# Fitting an antibody Fv to an RlpA-like barrel

A lysine stood out at this site, projecting from a target loop to sit between acidic side chains of the starting antibody. The target was an RlpA-like double-psi beta-barrel domain-containing protein from Bacillales. All structures and binding outcomes here were computed, and none was measured in an assay.

Target: MTAAVGEGSPYKCGQVLQIKNVSIPNPKEILVVVVDEVKGFPQNKLNLHEKAFEALGSKTSVGTIKIEITSVLH

Starting Fv: VH: QVQLQQWGAGLLKPSETLSLTCAVYGVSLGLIHDYWIRQPPGKGLEWIGEIDQSGSTDYNPSLKSRVTISVDTSKNQFSLKLSSVTAADTAVYYCARREGDKLPDGGDLEEIWGQGTMVTVSS VL: DIQMTQSPSSLSASVGDRVTITCRASQSIGLSLNWYQQKPGKAPKLLIYAIDDLASGVPSRFSGSGSGTDFTLTISSLQPEDFATYYCQQIVGYLWTFGQGTKLEIK

That lysine was target Lys59. Numbering runs sequentially along each chain, without an antibody numbering scheme. Each mutant was made from, and compared with, the best design so far.

## Mutant 1

Note: heavy-chain P104A and light-chain D52P were expected to strengthen the complex. In CDR-H3, Pro104 had only grazed target Gly40; alanine packed against target Ile67 and formed a backbone hydrogen bond with target Leu46. Neighbouring loop residues gained backbone bonds too. Unlike proline, alanine has a backbone NH, which may have helped the loop settle. CDR-L2 Pro52 gave up a salt bridge to target Lys66. Both replacements were kept.

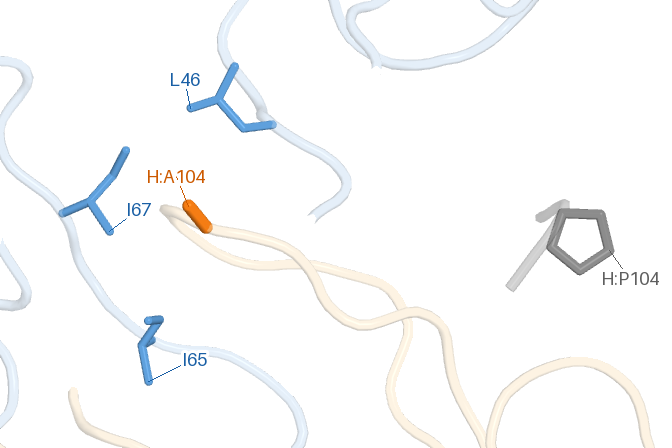
Heavy-chain P104A near target Leu46, Ile65 and Ile67, with the old binder laid onto the new pose, the old side chain gray, the new one orange and target residues blue. These views use one predicted model apiece and draw its polar contacts as dashes; the text counts only contacts that most of the models share.

## Mutant 2

Following heavy-chain E50D and D58Y, predicted binding was weaker. Both CDR-H2 acids had formed salt bridges with target Lys59. The shorter Asp50 kept its bridge but lost the hydrogen bond to target Ser61, while Tyr58 merely packed against the lysine. Either loss could have mattered, and the pair was dropped.

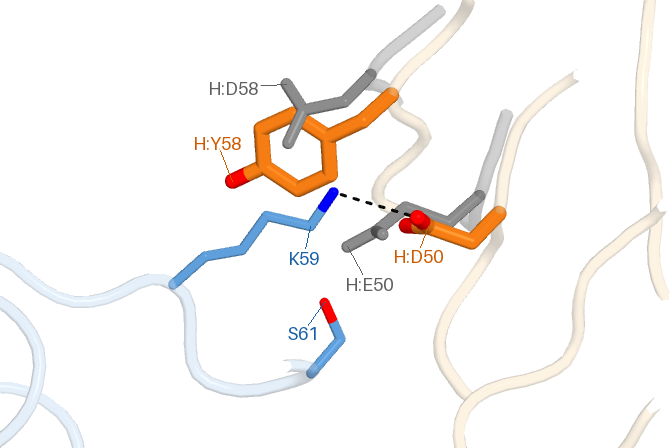
Heavy-chain E50D and D58Y beside target Lys59 and Ser61.

## Mutant 3

With heavy-chain G106R and light-chain S28N and I91V, the modelled association seemed to deteriorate. The backbone bond at CDR-H3 position 106 moved from target Thr64 to Lys45. Asn28 packed more closely on target Pro25, and Val91 still met target Val62. Arginine may have been unwelcome near the target's lysines, but no cause was isolated. None was kept.

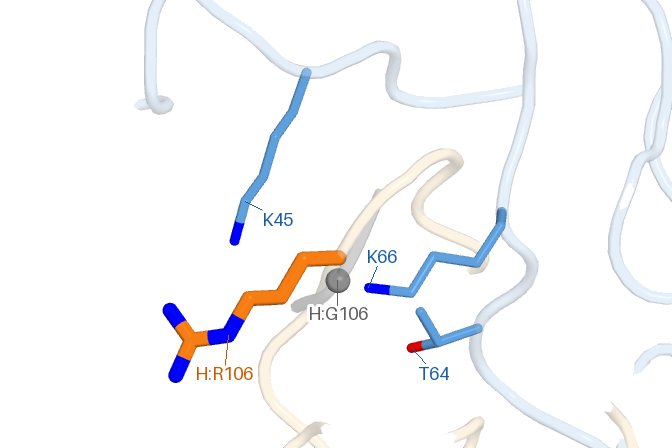
Heavy-chain G106R with target Lys45, Thr64 and Lys66.

## Mutant 4

Heavy-chain D101N and light-chain G30V and Y49T were expected to weaken the complex. CDR-L1 Val30 packed on target Ser23, Ile24 and Pro25, which glycine had only brushed. However, the small framework Thr49 lost tyrosine's packing on target Thr64, and heavy-chain Leu103 lost its backbone bond there. Position 101 stayed marginal. The losses around Thr64 plausibly outweighed the gain, and the set was discarded.

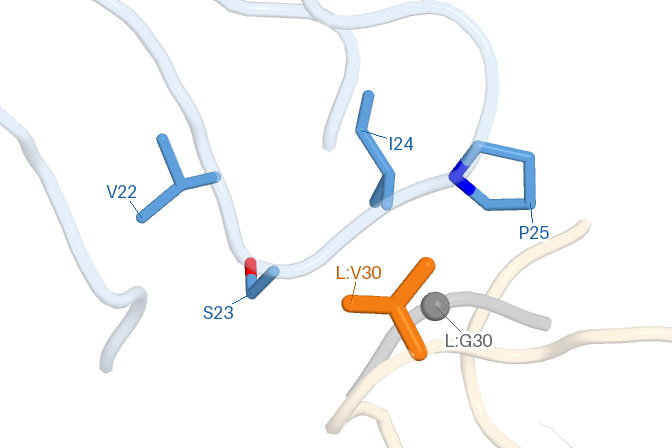
Light-chain G30V beside target Val22, Ser23, Ile24 and Pro25.

## Mutant 5

Following heavy-chain L103N and D105N, the binder was predicted to bind more strongly. Asn103 traded leucine's packing on target Phe41 for packing on Lys45 and hydrogen bonds to Asn47 and the Gly63 backbone. Asn105 kept aspartate's bonds to target Ile65 and Ile67, added one to the Asn44 backbone, and packed on Asn44 and Ile67. Amides both donate and accept hydrogen bonds, which probably suited this exposed backbone. Both were carried forward.

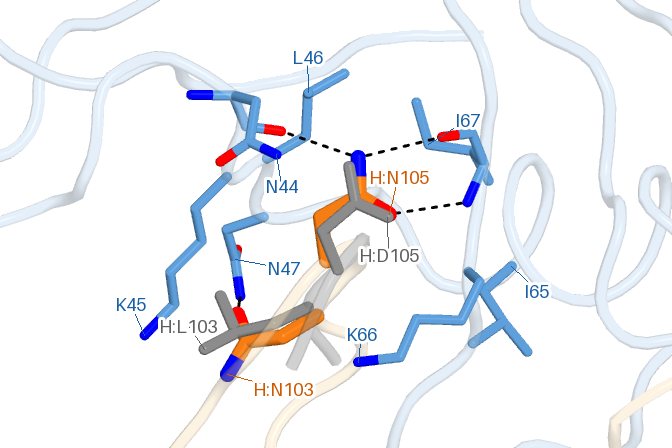
Heavy-chain L103N and D105N among target Asn44, Lys45, Asn47, Ile65 and Ile67.

## Mutant 6

With heavy-chain K102Y and light-chain S32E and W96F, the predicted association seemed to improve. Tyr102 kept lysine's backbone bond to target Leu48 and its packing on Glu50 and Phe53, exchanging side-chain contact with Leu48 and His49 for Thr60. A ring may have suited this helical patch. CDR-L1 Glu32 swapped hydrogen bonds with target Ser23 for one with Ser58. CDR-L3 Phe96 still packed on target Lys59 but lost Ser61 and Val62, and light-chain Asp53 lost its bridge to target Lys66. All three were kept, their separate contributions unknown.

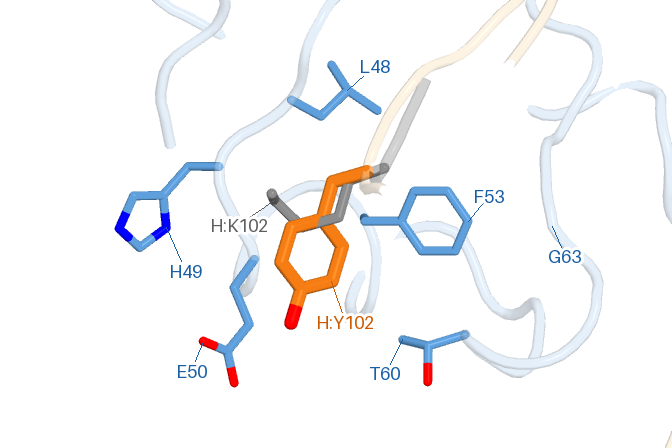
Heavy-chain K102Y against target Leu48, Glu50, Phe53 and Thr60.

## Mutant 7

Note: heavy-chain G55E and light-chain P52D were expected to weaken the complex. Light-chain Asp52 and Asp53 both regained salt bridges to target Lys66, but heavy-chain Gly106 lost its backbone bond to target Thr64. Position 55 made no lasting contact either way. The bridges apparently did not compensate, and neither replacement was kept.

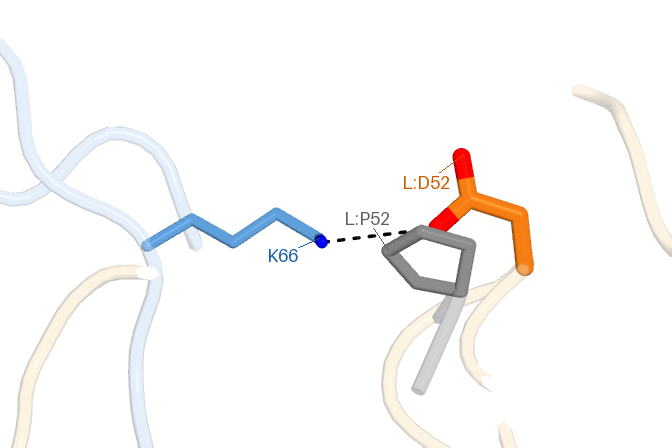
Light-chain P52D beside target Lys66.

## Mutant 8

Following heavy-chain A104L and light-chain I91F, predicted binding was far weaker. No reliable pose emerged, so new contacts could not be read. Ala104 had fitted against target Ile65 and Ile67, and Ile91 against target Val62. Either larger side chain may have overfilled its space. Both were dropped.

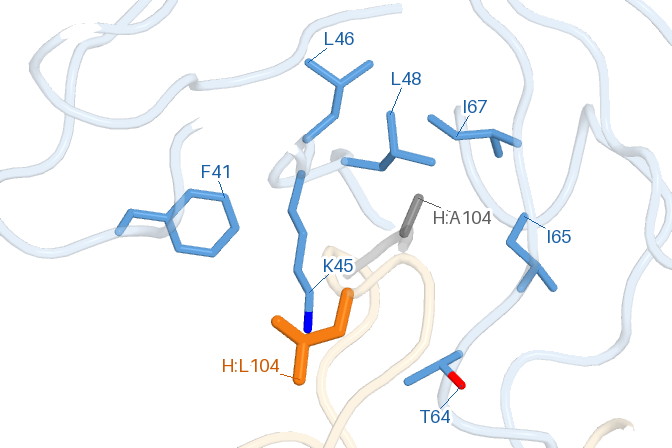
Heavy-chain A104L with target Leu46, Ile65 and Ile67.

## Mutant 9

With heavy-chain Y102F and N105K, the modelled association seemed to deteriorate sharply. Phe102 reproduced tyrosine's contacts, whereas Lys105 lost all of asparagine's hold on target Asn44, Ile65 and Ile67. Heavy-chain Gly106 also lost its bond to target Thr64, and heavy-chain Asp52 approached the like-charged target Glu50. The long, positive Lys105 was the likelier cause. The pair was discarded.

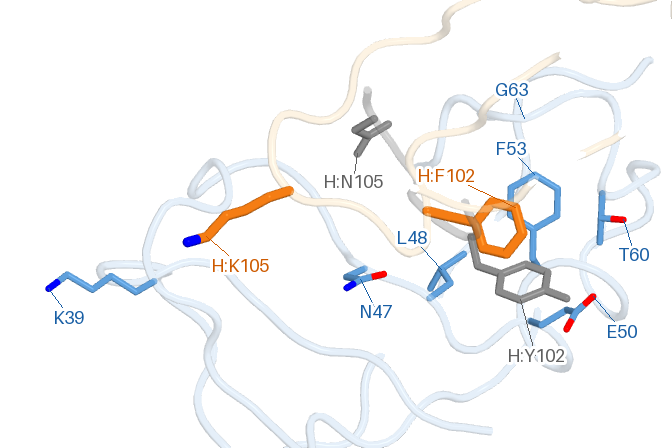
Heavy-chain Y102F and N105K, with target Lys39, Leu48, Glu50, Phe53 and Thr60.

## Mutant 10

Light-chain S28D, I51F and D53N were expected to weaken the complex. Asp28 packed on target Pro25 as serine had, Phe51 lost a faint contact with target Lys66, and Asn53 still only skimmed target Thr64. These small changes did not explain the result. None was retained.

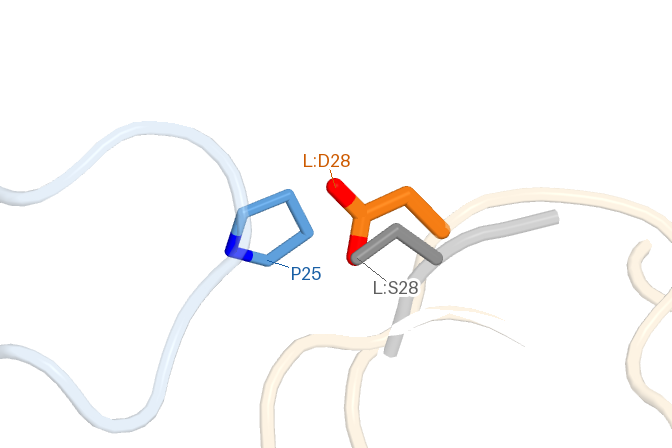
Light-chain S28D beside target Pro25.

## Mutant 11

Following heavy-chain A104S and light-chain L31F, the binder was predicted to bind far more weakly. Ser104 added a hydrogen bond to the target Leu46 backbone but lost packing on Ile65. Phe31 kept leucine's contacts with target Ser23 and Lys66, while heavy-chain Asp52 neared target Glu50. A hydroxyl may have fitted poorly among the isoleucines, though the contacts hardly accounted for so large a drop. Both were dropped.

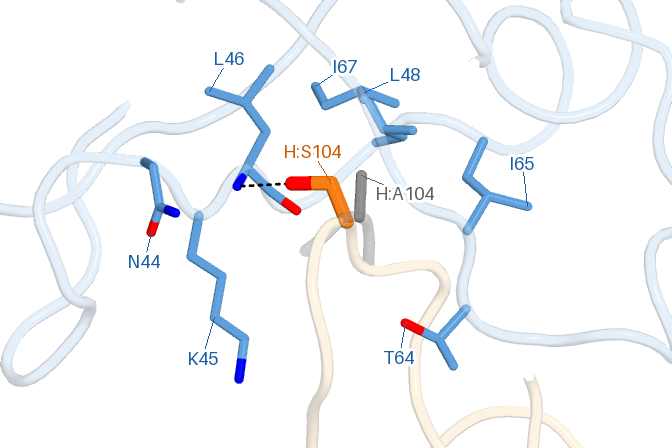
Heavy-chain A104S among target Leu46, Ile65 and Ile67.

## Mutant 12

With heavy-chain E50H, R98K and Y102H, the predicted association seemed to deteriorate greatly. Lys98 kept arginine's bond to the target Ser61 backbone, and His102 preserved tyrosine's contacts while also packing on target Leu48. His50 lost both the salt bridge to target Lys59 and the hydrogen bond to Ser61, making it the main suspect. The set was discarded.

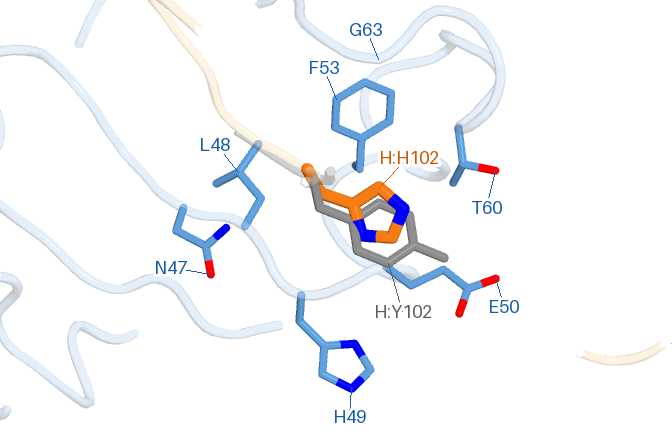
Heavy-chain Y102H beside target Leu48, Glu50, Phe53 and Thr60.

## Mutant 13

Note: heavy-chain R98I and light-chain Y49K and D53T were expected to weaken the complex severely. Ile98, lacking a side-chain donor, lost the bond to the target Ser61 backbone. Lys49 still packed on target Thr64 but no longer on Gly63, and Thr53 drifted out of contact. Heavy-chain Asn103 also rearranged its bonds. A poorer fit along this target loop was a plausible cause, and none was kept.

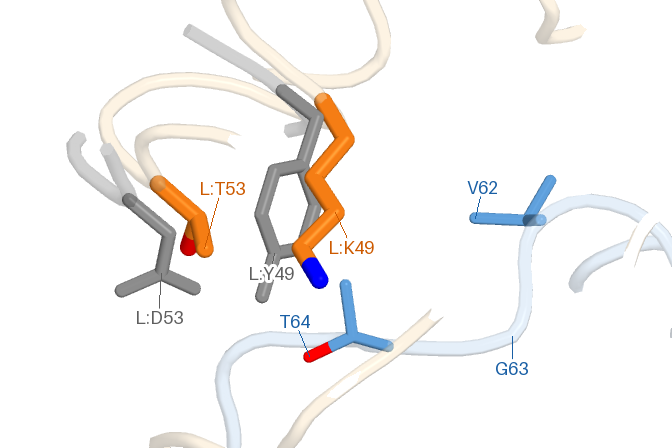
Light-chain Y49K and D53T near target Val62, Gly63 and Thr64.

## Mutant 14

Following heavy-chain H33L and N105I, predicted binding was much weaker, and the complex could not be modelled with confidence. CDR-H1 His33 had hydrogen-bonded to target Thr60, and Asn105 to the backbone of target Asn44 and Ile67. Neither aliphatic side chain could supply such bonds, which may explain the result. Both were dropped.

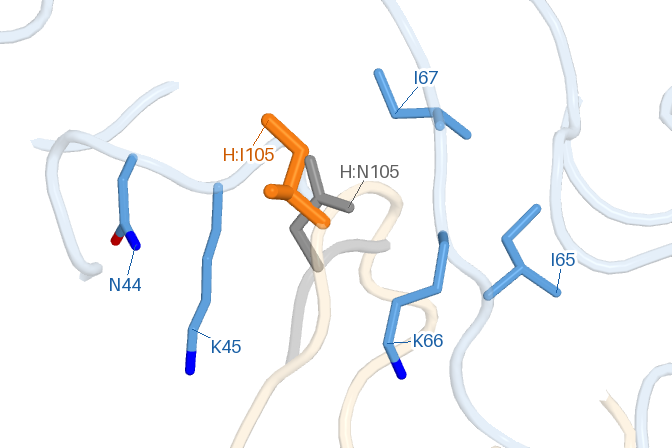
Heavy-chain N105I with target Asn44, Ile65 and Ile67.

## Mutant 15

With heavy-chain D58F and R98Y, the modelled association seemed to deteriorate. Phe58 lost the salt bridge to target Lys59. Tyr98 packed on target Ser61 and Gly63, shifting its hydrogen bond from the former's backbone to the latter's, and heavy-chain Glu50 lost its bond to target Ser61. New packing apparently did not replace these polar contacts, so neither was kept.

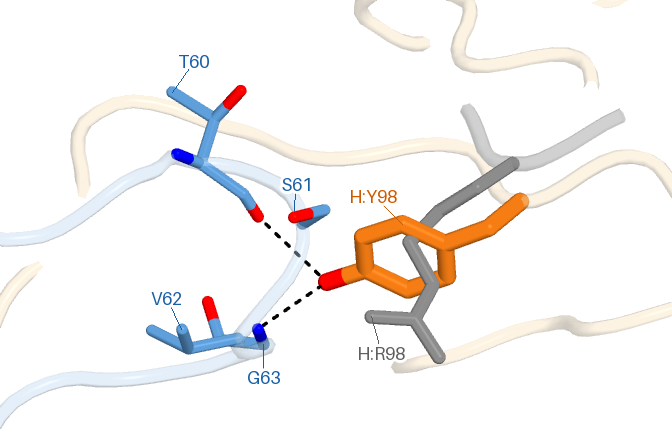
Heavy-chain R98Y beside target Thr60, Ser61, Val62 and Gly63.

## The best design overall

Mutant 6 was the best, carrying heavy-chain K102Y, L103N, P104A and D105N and light-chain S32E, D52P and W96F. Its predicted binding was far better than the start's, with moderate confidence in the interface.

Final Fv: VH: QVQLQQWGAGLLKPSETLSLTCAVYGVSLGLIHDYWIRQPPGKGLEWIGEIDQSGSTDYNPSLKSRVTISVDTSKNQFSLKLSSVTAADTAVYYCARREGDYNANGGDLEEIWGQGTMVTVSS VL: DIQMTQSPSSLSASVGDRVTITCRASQSIGLELNWYQQKPGKAPKLLIYAIPDLASGVPSRFSGSGSGTDFTLTISSLQPEDFATYYCQQIVGYLFTFGQGTKLEIK

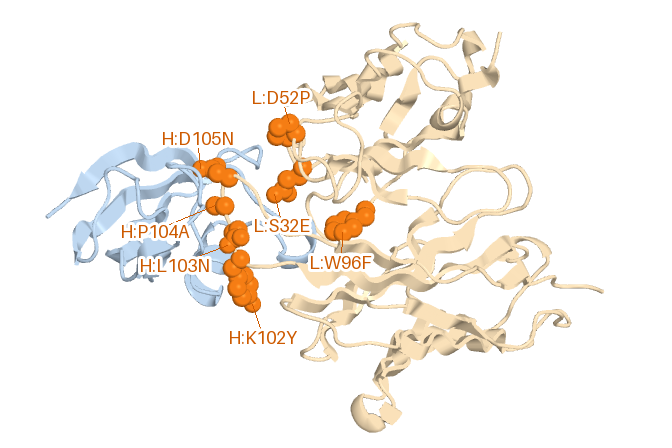
The final complex, with the target pale blue, the binder pale orange and side chains differing from the start as orange spheres.

## What this target wants

Since replacements always came in groups, preferences at single positions remained inferences. The predictions favored a CDR-H3 that paired with the target's exposed backbone at Asn44, Leu46, Leu48 and Thr64 to Ile67. On the heavy chain, this meant tyrosine at 102 against target Phe53, asparagines at 103 and 105, a small nonpolar alanine at 104, and glycine at 106.

Around target Lys59 to Ser61, they favored acidic heavy-chain Glu50 and Asp58, with His33 and Arg98 as hydrogen-bonding partners. The light chain supplied packing, with Leu31 on target Ser23, Tyr49 on Gly63 and Thr64, Ile91 on Val62 and Phe96 on Lys59.

The predictions argued against removing the acids around target Lys59, putting bulk or a hydroxyl at heavy-chain 104, placing lysine or isoleucine at heavy-chain 105, or replacing light-chain Tyr49. Salt bridges to target Lys66 appeared dispensable, and not worth a loss of CDR-H3 backbone contact.